Side-chain preferences of an antibody Fv modelled against a plant U2af RRM domain

A histidine on a helix was the most distinctive residue of the site, offering both a flat ring for packing and nitrogen atoms for hydrogen bonding. It belonged to the RRM domain of splicing factor U2af large subunit A from Nicotiana plumbaginifolia, the target of an antibody Fv with a heavy chain (HC) and a light chain (LC). All structures and binding effects described here were computed, and none was measured.

Target sequence: RRVYVGGLPPTANEQSVATFFSHVMYAIGGNTAGPGDAVVNVYINHEKKFAFVEMRSVEEASNAMALDGVIFEGGPVKVRRPSD

Starting Fv: VH: EVQLQQSGPELVQPGASVKISCKTSGYTLSGNYMHWVKQSHGKSLEWIGGIFAGLGKTSYKQSFKDKATLTVDKSSSTAYMELNSLTSEDSAVYYCATQLLAYWGQGTLVTVSA VL: DILLTQSPAILSVSPGERVSFSCRASQSVSNYLHWFQQRINGSPRLLIEYASTLVSGIPSRFSGSGSGTDFTLTINSVESEDIADYYCQQDNSFPWTFGSGTKLEIK

Numbering runs sequentially along each chain and follows no antibody scheme; binder residues carry HC or LC, and all others are the target's. In the starting model, the histidine, His23, was surrounded by LC Tyr32, LC Tyr50, LC Asp91 and HC Leu100. Further along its helix, Tyr26 and Ala27 met CDR-L3. CDR-H2 covered a nonpolar patch formed by Ile28, Ala66 and Leu67, while CDR-H1 lay against the strand from Gly69 to Ile71. Each candidate was made from the best design so far and compared with it.

The first candidate had isoleucine in place of HC Leu55 and asparagine in place of HC Gln99, and it came out behind in the prediction. The leucine had rested against Ile28 and Ala66, and the glutamine had grazed Phe20, Val24, Val70 and Ile71. Altered branching or shorter reach could have spoiled the fit, but the candidate could not be placed reliably enough to tell.

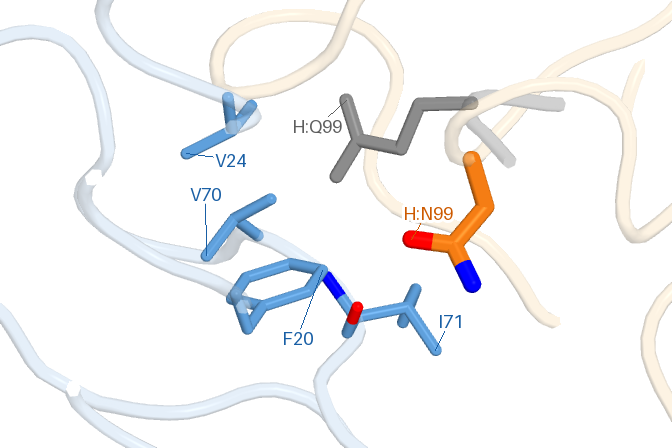
Asparagine in place of HC Gln99 near Phe20, Val24, Val70 and Ile71, with the old side chain gray, the new one orange and target residues blue. In every panel, a dashed line is a polar contact in that particular model; the text counts only contacts that most of the models share.

Glycine in place of LC Tyr32, with aspartate in place of LC Phe94, gave a much poorer predicted binder. The tyrosine had lain against His23 and the phenylalanine against Tyr26 and Ala27. No dependable binding mode emerged. Removing both rings, and putting a charge where one had met nonpolar surface, plausibly left the helix poorly covered.

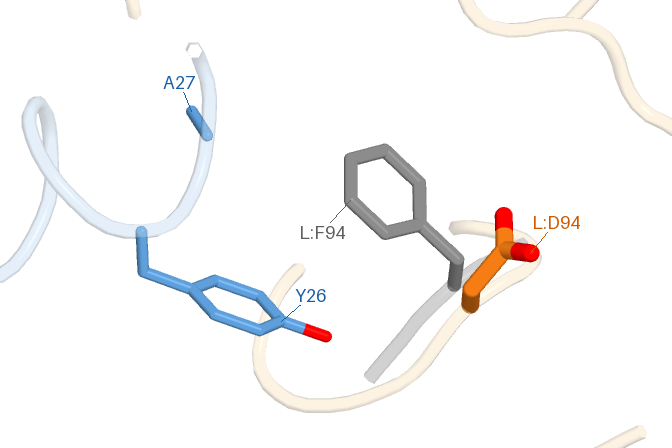
Aspartate in place of LC Phe94 beside Tyr26 and Ala27, with the variant laid onto the earlier pose.

With tryptophan in place of HC Lys57 and leucine in place of LC Asn92, the modelled interface deteriorated sharply. The lysine had leaned on Ile28, and the asparagine had only brushed Tyr26. Both replacements were more hydrophobic, but the pose became too uncertain to show whether either found a partner, or which caused the loss.

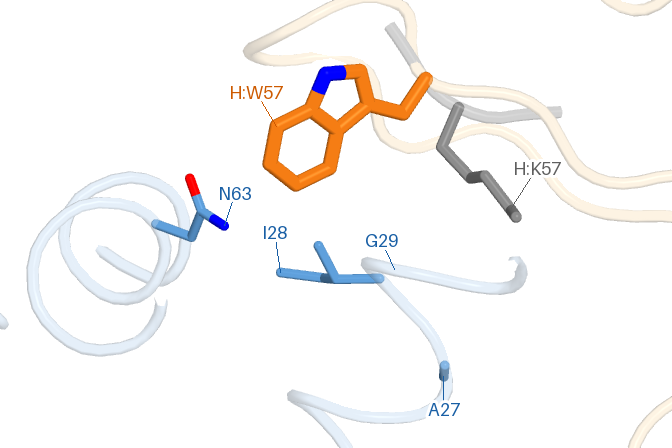
Tryptophan in place of HC Lys57, shown with Ala27, Ile28, Gly29 and Asn63.

Tryptophan in place of LC Phe94 was expected to make a weaker binder. The indole kept the contact with Ala27 but lost that with Tyr26, and a new contact between HC Tyr103 and Gly74 did not compensate. The smaller ring apparently fitted this turn of the helix better.

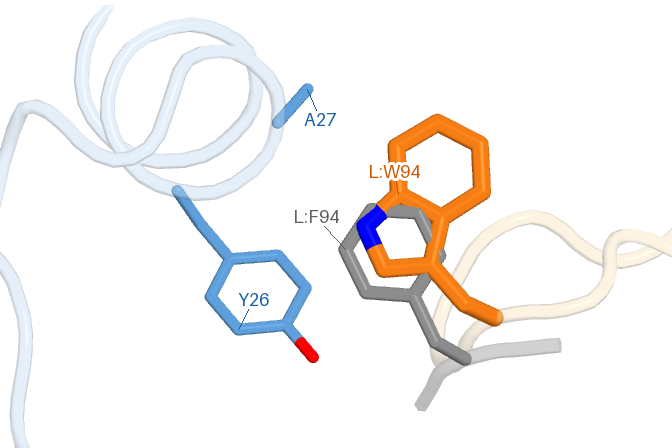
Tryptophan in place of LC Phe94 next to Tyr26 and Ala27.

A candidate with threonine in place of HC Ser30 and isoleucine in place of HC Thr58 came out ahead in the prediction, and both edits were carried forward. HC position 30 only skimmed Ala66 before and after, and HC position 58 had no lasting contact with the target. The contacts therefore did not explain the gain, and neither edit could be credited alone.

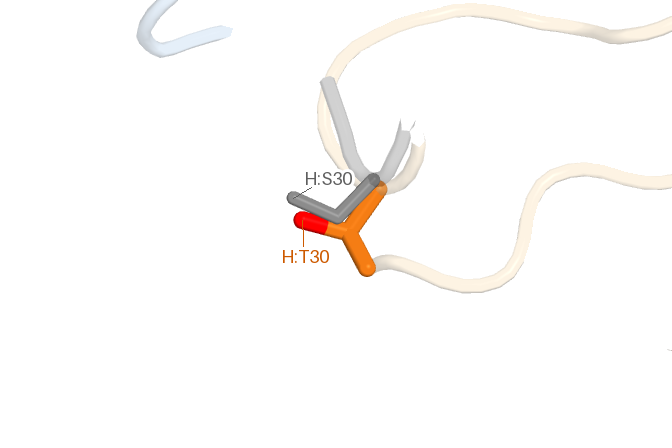
Threonine in place of HC Ser30, with no target residue near enough to be drawn.

Arginine in place of HC Lys57 left predicted binding about the same and was not adopted. Packing against Ile28 gave way to a hydrogen bond with the backbone of Gly29. The exchange seemed an even one, suggesting that either long, flexible, basic side chain suited this edge of the patch.

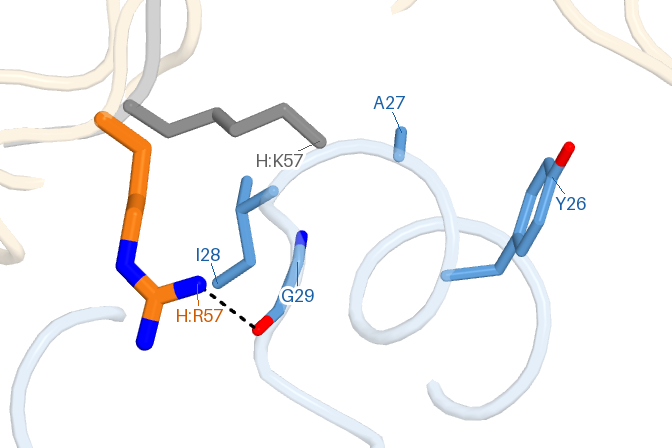
Arginine in place of HC Lys57, shown with Tyr26, Ala27, Ile28 and Gly29.

Isoleucine in place of HC Leu29, together with phenylalanine in place of HC Tyr33, made no appreciable difference to the prediction, and neither was kept. HC position 29 stayed clear of the target, while the phenylalanine met Ala27 and Ile28 as the tyrosine had. The hydroxyl appeared to contribute little.

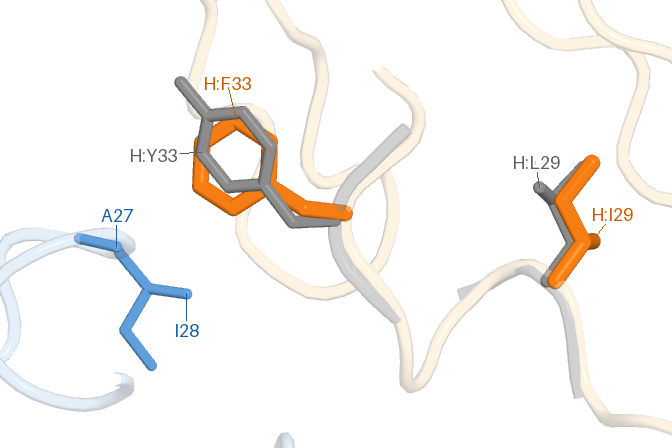
Phenylalanine in place of HC Tyr33 and isoleucine in place of HC Leu29, shown with Ala27 and Ile28.

With lysine in place of LC Ser93, the modelled interface held level, and the serine stayed. Both residues made only glancing contact with Tyr26, so the added length and charge probably had little to act on.

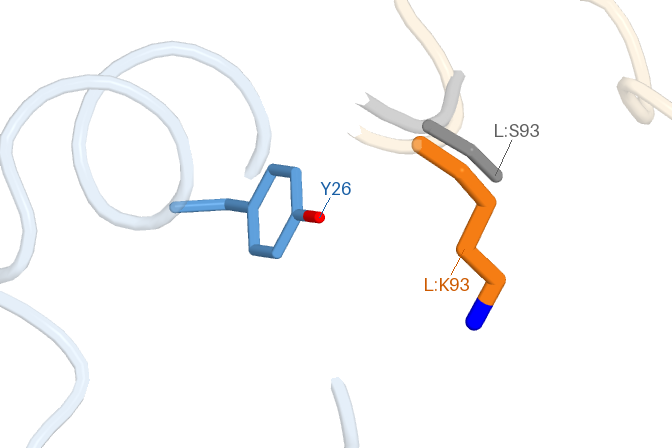
Lysine in place of LC Ser93 near Tyr26.

Valine in place of HC Phe52 and leucine in place of LC Tyr32 produced a poorer predicted binder. The leucine still met His23, but the valine reached only Ile28, where the phenyl ring had also covered Ala66 and Leu67. The Fv shifted, and HC Asn32 lost its hydrogen bonds to the backbone of Gly69 and Ile71, although HC Gln99 gained one to Ile71. The uncovered patch was a likely cause, though the edits were not tested separately.

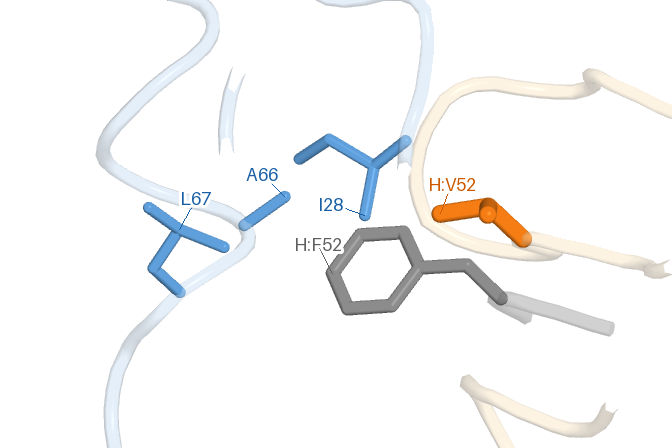
Valine in place of HC Phe52, shown with Ile28, Ala66 and Leu67.

The candidate with leucine in place of LC Tyr50 fell far behind in the prediction. The tyrosine had touched Thr19 and His23 and hydrogen-bonded to the histidine; leucine retained only the packing against His23. LC Asp91 also lost its backbone hydrogen bond to His23, and LC Phe94 came away from Tyr26 and Ala27, despite some new contacts along the helix. A ring bearing a hydroxyl seemed to hold the light chain in register as an aliphatic side chain could not.

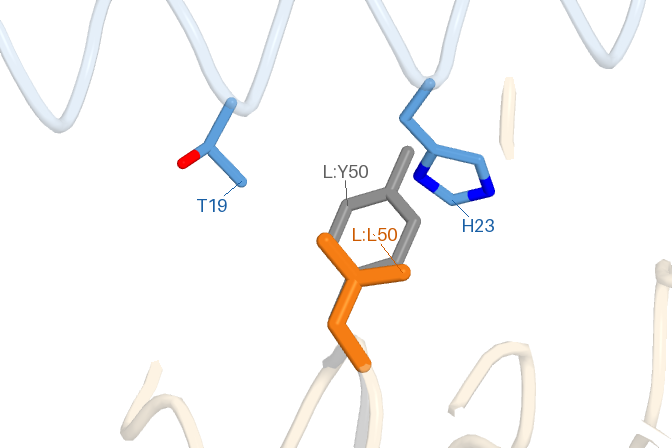
Leucine in place of LC Tyr50 beside Thr19 and His23, with the old binder laid onto the new pose.

When phenylalanine was put in place of HC Asn32, the modelled interface deteriorated. The asparagine had hydrogen-bonded to the backbone of Gly69 and Ile71 and nestled against Val70 and Ile71, whereas the ring made no persistent contact. HC Gln99 engaged Ile71, but HC Phe52 lost Leu67 and HC Leu100 lost Phe20. An exposed strand edge offers polar backbone groups, which an amide can satisfy and a phenyl ring cannot.

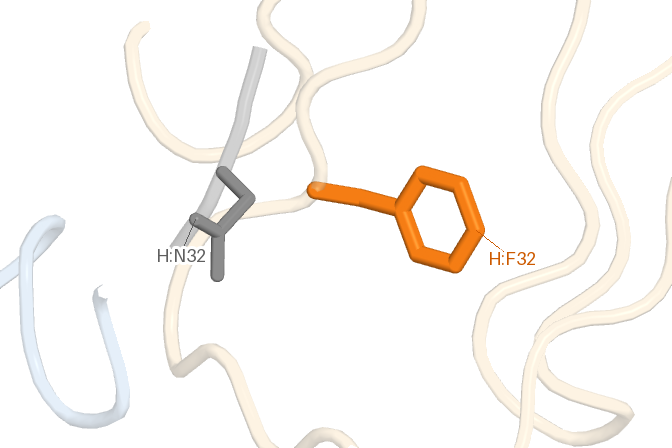
Phenylalanine in place of HC Asn32, with the old binder laid onto the new pose and no target residue near enough to be drawn.

Asparagine in place of HC Gly31 was expected to give a much weaker binder. The glycine had lain lightly against Ala66, Leu67, Asp68 and Val70. The asparagine gained a hydrogen bond to the backbone of Asp68 and a contact with Gly69, but HC Val2 and HC Tyr103 lost Ile71, and HC Lys57 lost Ile28. A side chain here probably disturbed the close approach of the loop, costing more than the new bond repaid.

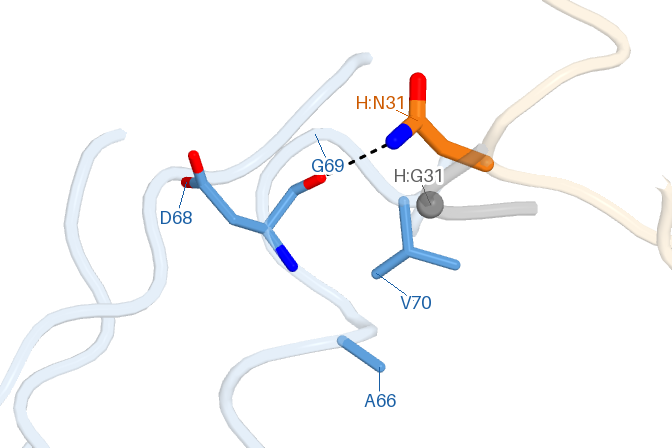
Asparagine in place of HC Gly31, shown with Ala66, Asp68, Gly69 and Val70.

Phenylalanine in place of HC Tyr27 yielded a better predicted binder, which became the best design so far. Both rings rested on Ile71, so the contacts gave no direct explanation. Shedding a hydroxyl beside a hydrophobic side chain may have reduced the cost of excluding water.

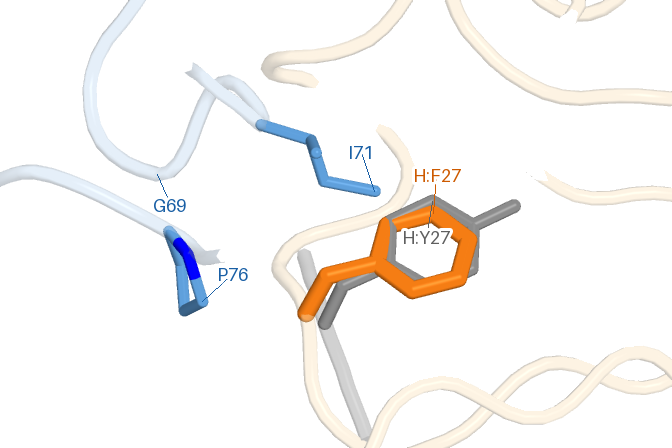
Phenylalanine in place of HC Tyr27, shown with Gly69, Ile71 and Pro76.

Tyrosine in place of HC Phe27, combined with serine in place of HC Thr28, came out far behind in the prediction. The restored tyrosine still met Ile71, but the serine scarcely reached Gly69, against which the threonine had sat. HC Asn32, HC Thr98 and HC Tyr103 all lost contact with Ile71. Reversing the previous gain presumably explained part of the decline, and the missing threonine methyl group may have loosened the loop further.

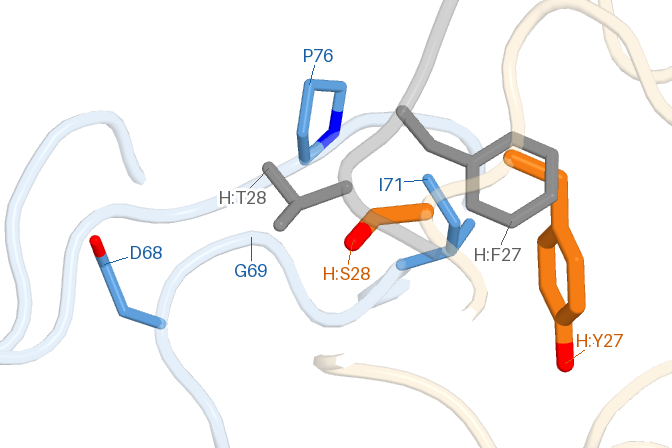
Tyrosine in place of HC Phe27 and serine in place of HC Thr28, shown with Asp68, Gly69, Ile71 and Pro76.

With alanine in place of HC Tyr33, the modelled interface improved, and the edit was retained. The ring's packing against Ile28 dwindled to a faint touch. However, HC Leu55 reached Asn63, and HC Gln99 left Val24 to lie against Ile71 and hydrogen-bond to its backbone, while HC Thr98 lost Ile71 and HC Tyr103 lost a hydrogen bond to Gly74. Since tyrosine and phenylalanine had behaved alike here, removing the ring's bulk may have let the heavy chain settle more favorably.

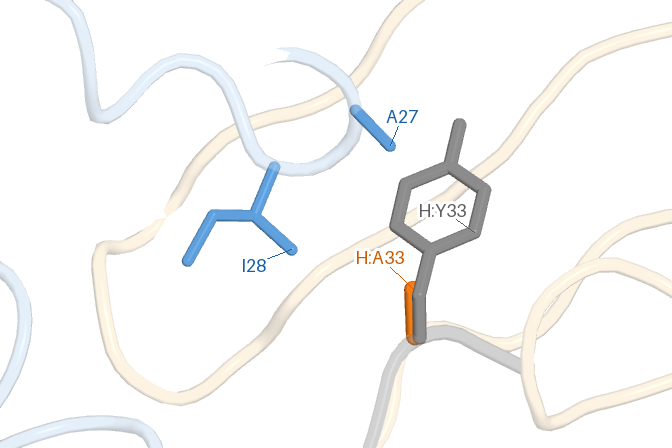
Alanine in place of HC Tyr33 near Ala27 and Ile28.

Lysine in place of HC Gly31 and asparagine in place of HC Phe52 made a far poorer predicted binder. The glycine had sat close to Ala66 through Asp68, and the ring had spanned Ile28, Ala66 and Leu67. The new contacts could not be established with confidence, but crowding the loop or putting an amide on the nonpolar patch could each have been responsible.

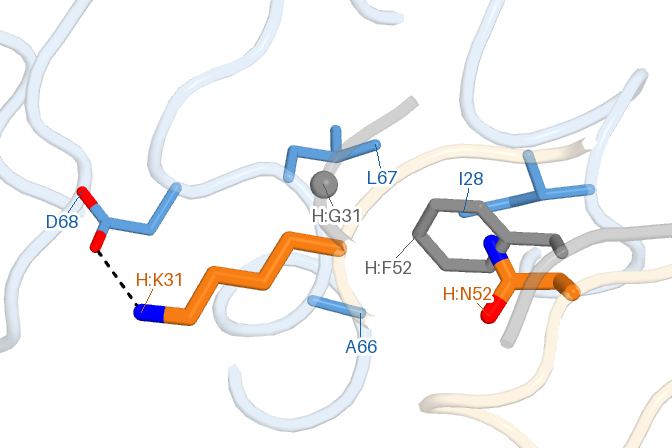
Lysine in place of HC Gly31 and asparagine in place of HC Phe52, shown with Ile28, Ala66, Leu67 and Asp68.

The candidate with glutamine in place of HC Phe52 and tyrosine in place of LC Phe94 was expected to be a much weaker binder. The glutamine kept Ile28 but exchanged packing against Ala66 and Leu67 for a hydrogen bond to the Ala66 backbone. The tyrosine hydrogen-bonded to the Ala27 backbone, replacing the phenylalanine's packing against Tyr26 and Ala27 and its backbone bond to Tyr26. HC Gln99 also released Ile71, and LC Asp91 lost its backbone bond to His23. Together, the new polar contacts seemed a poor substitute for nonpolar coverage.

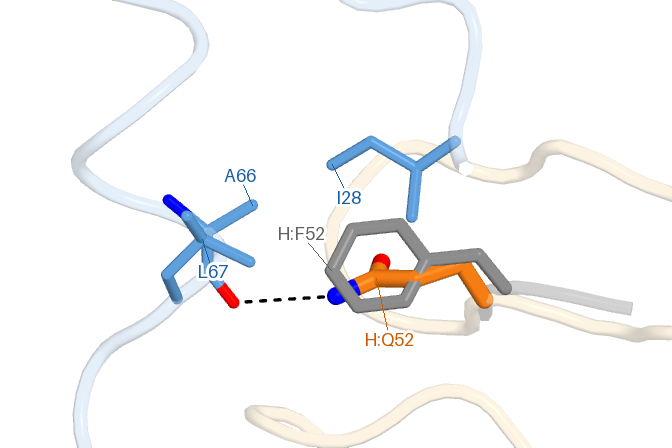
Glutamine in place of HC Phe52, shown with Ile28, Ala66 and Leu67.

The best design overall thus had phenylalanine in place of HC Tyr27, threonine in place of HC Ser30, alanine in place of HC Tyr33 and isoleucine in place of HC Thr58. It came out far ahead of the starting Fv in the prediction, with a confidently modelled interface.

Final Fv: VH: EVQLQQSGPELVQPGASVKISCKTSGFTLTGNAMHWVKQSHGKSLEWIGGIFAGLGKISYKQSFKDKATLTVDKSSSTAYMELNSLTSEDSAVYYCATQLLAYWGQGTLVTVSA VL: DILLTQSPAILSVSPGERVSFSCRASQSVSNYLHWFQQRINGSPRLLIEYASTLVSGIPSRFSGSGSGTDFTLTINSVESEDIADYYCQQDNSFPWTFGSGTKLEIK

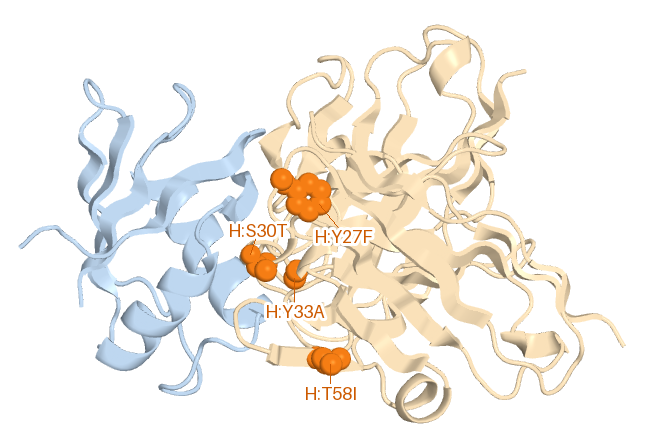
The whole final complex, with the target pale blue, the binder pale orange and side chains that differ from the start as orange spheres.

Taken together, the predictions favored a binder that engaged three parts of this target. On the helix, His23 was best served by LC Tyr50, offering both ring and hydroxyl, alongside LC Asp91, LC Tyr32 and HC Leu100, with LC Phe94 covering Tyr26 and Ala27. The patch of Ile28, Ala66 and Leu67 appeared to need a broad nonpolar side chain such as HC Phe52, flanked by HC Leu55 and by lysine or arginine at HC position 57. The strand suited amides at HC Asn32 and HC Gln99 for its backbone, HC Phe27 against Ile71, and probably HC Thr28 beside Gly69.

The predictions also favored leaving room, with glycine at HC position 31 and alanine at HC position 33. They argued against a larger or more polar residue at LC position 94 and a smaller or polar one at HC position 52, although much of that evidence came from paired edits. Above all, they gave no support to adding a hydrogen bond at the expense of close nonpolar packing.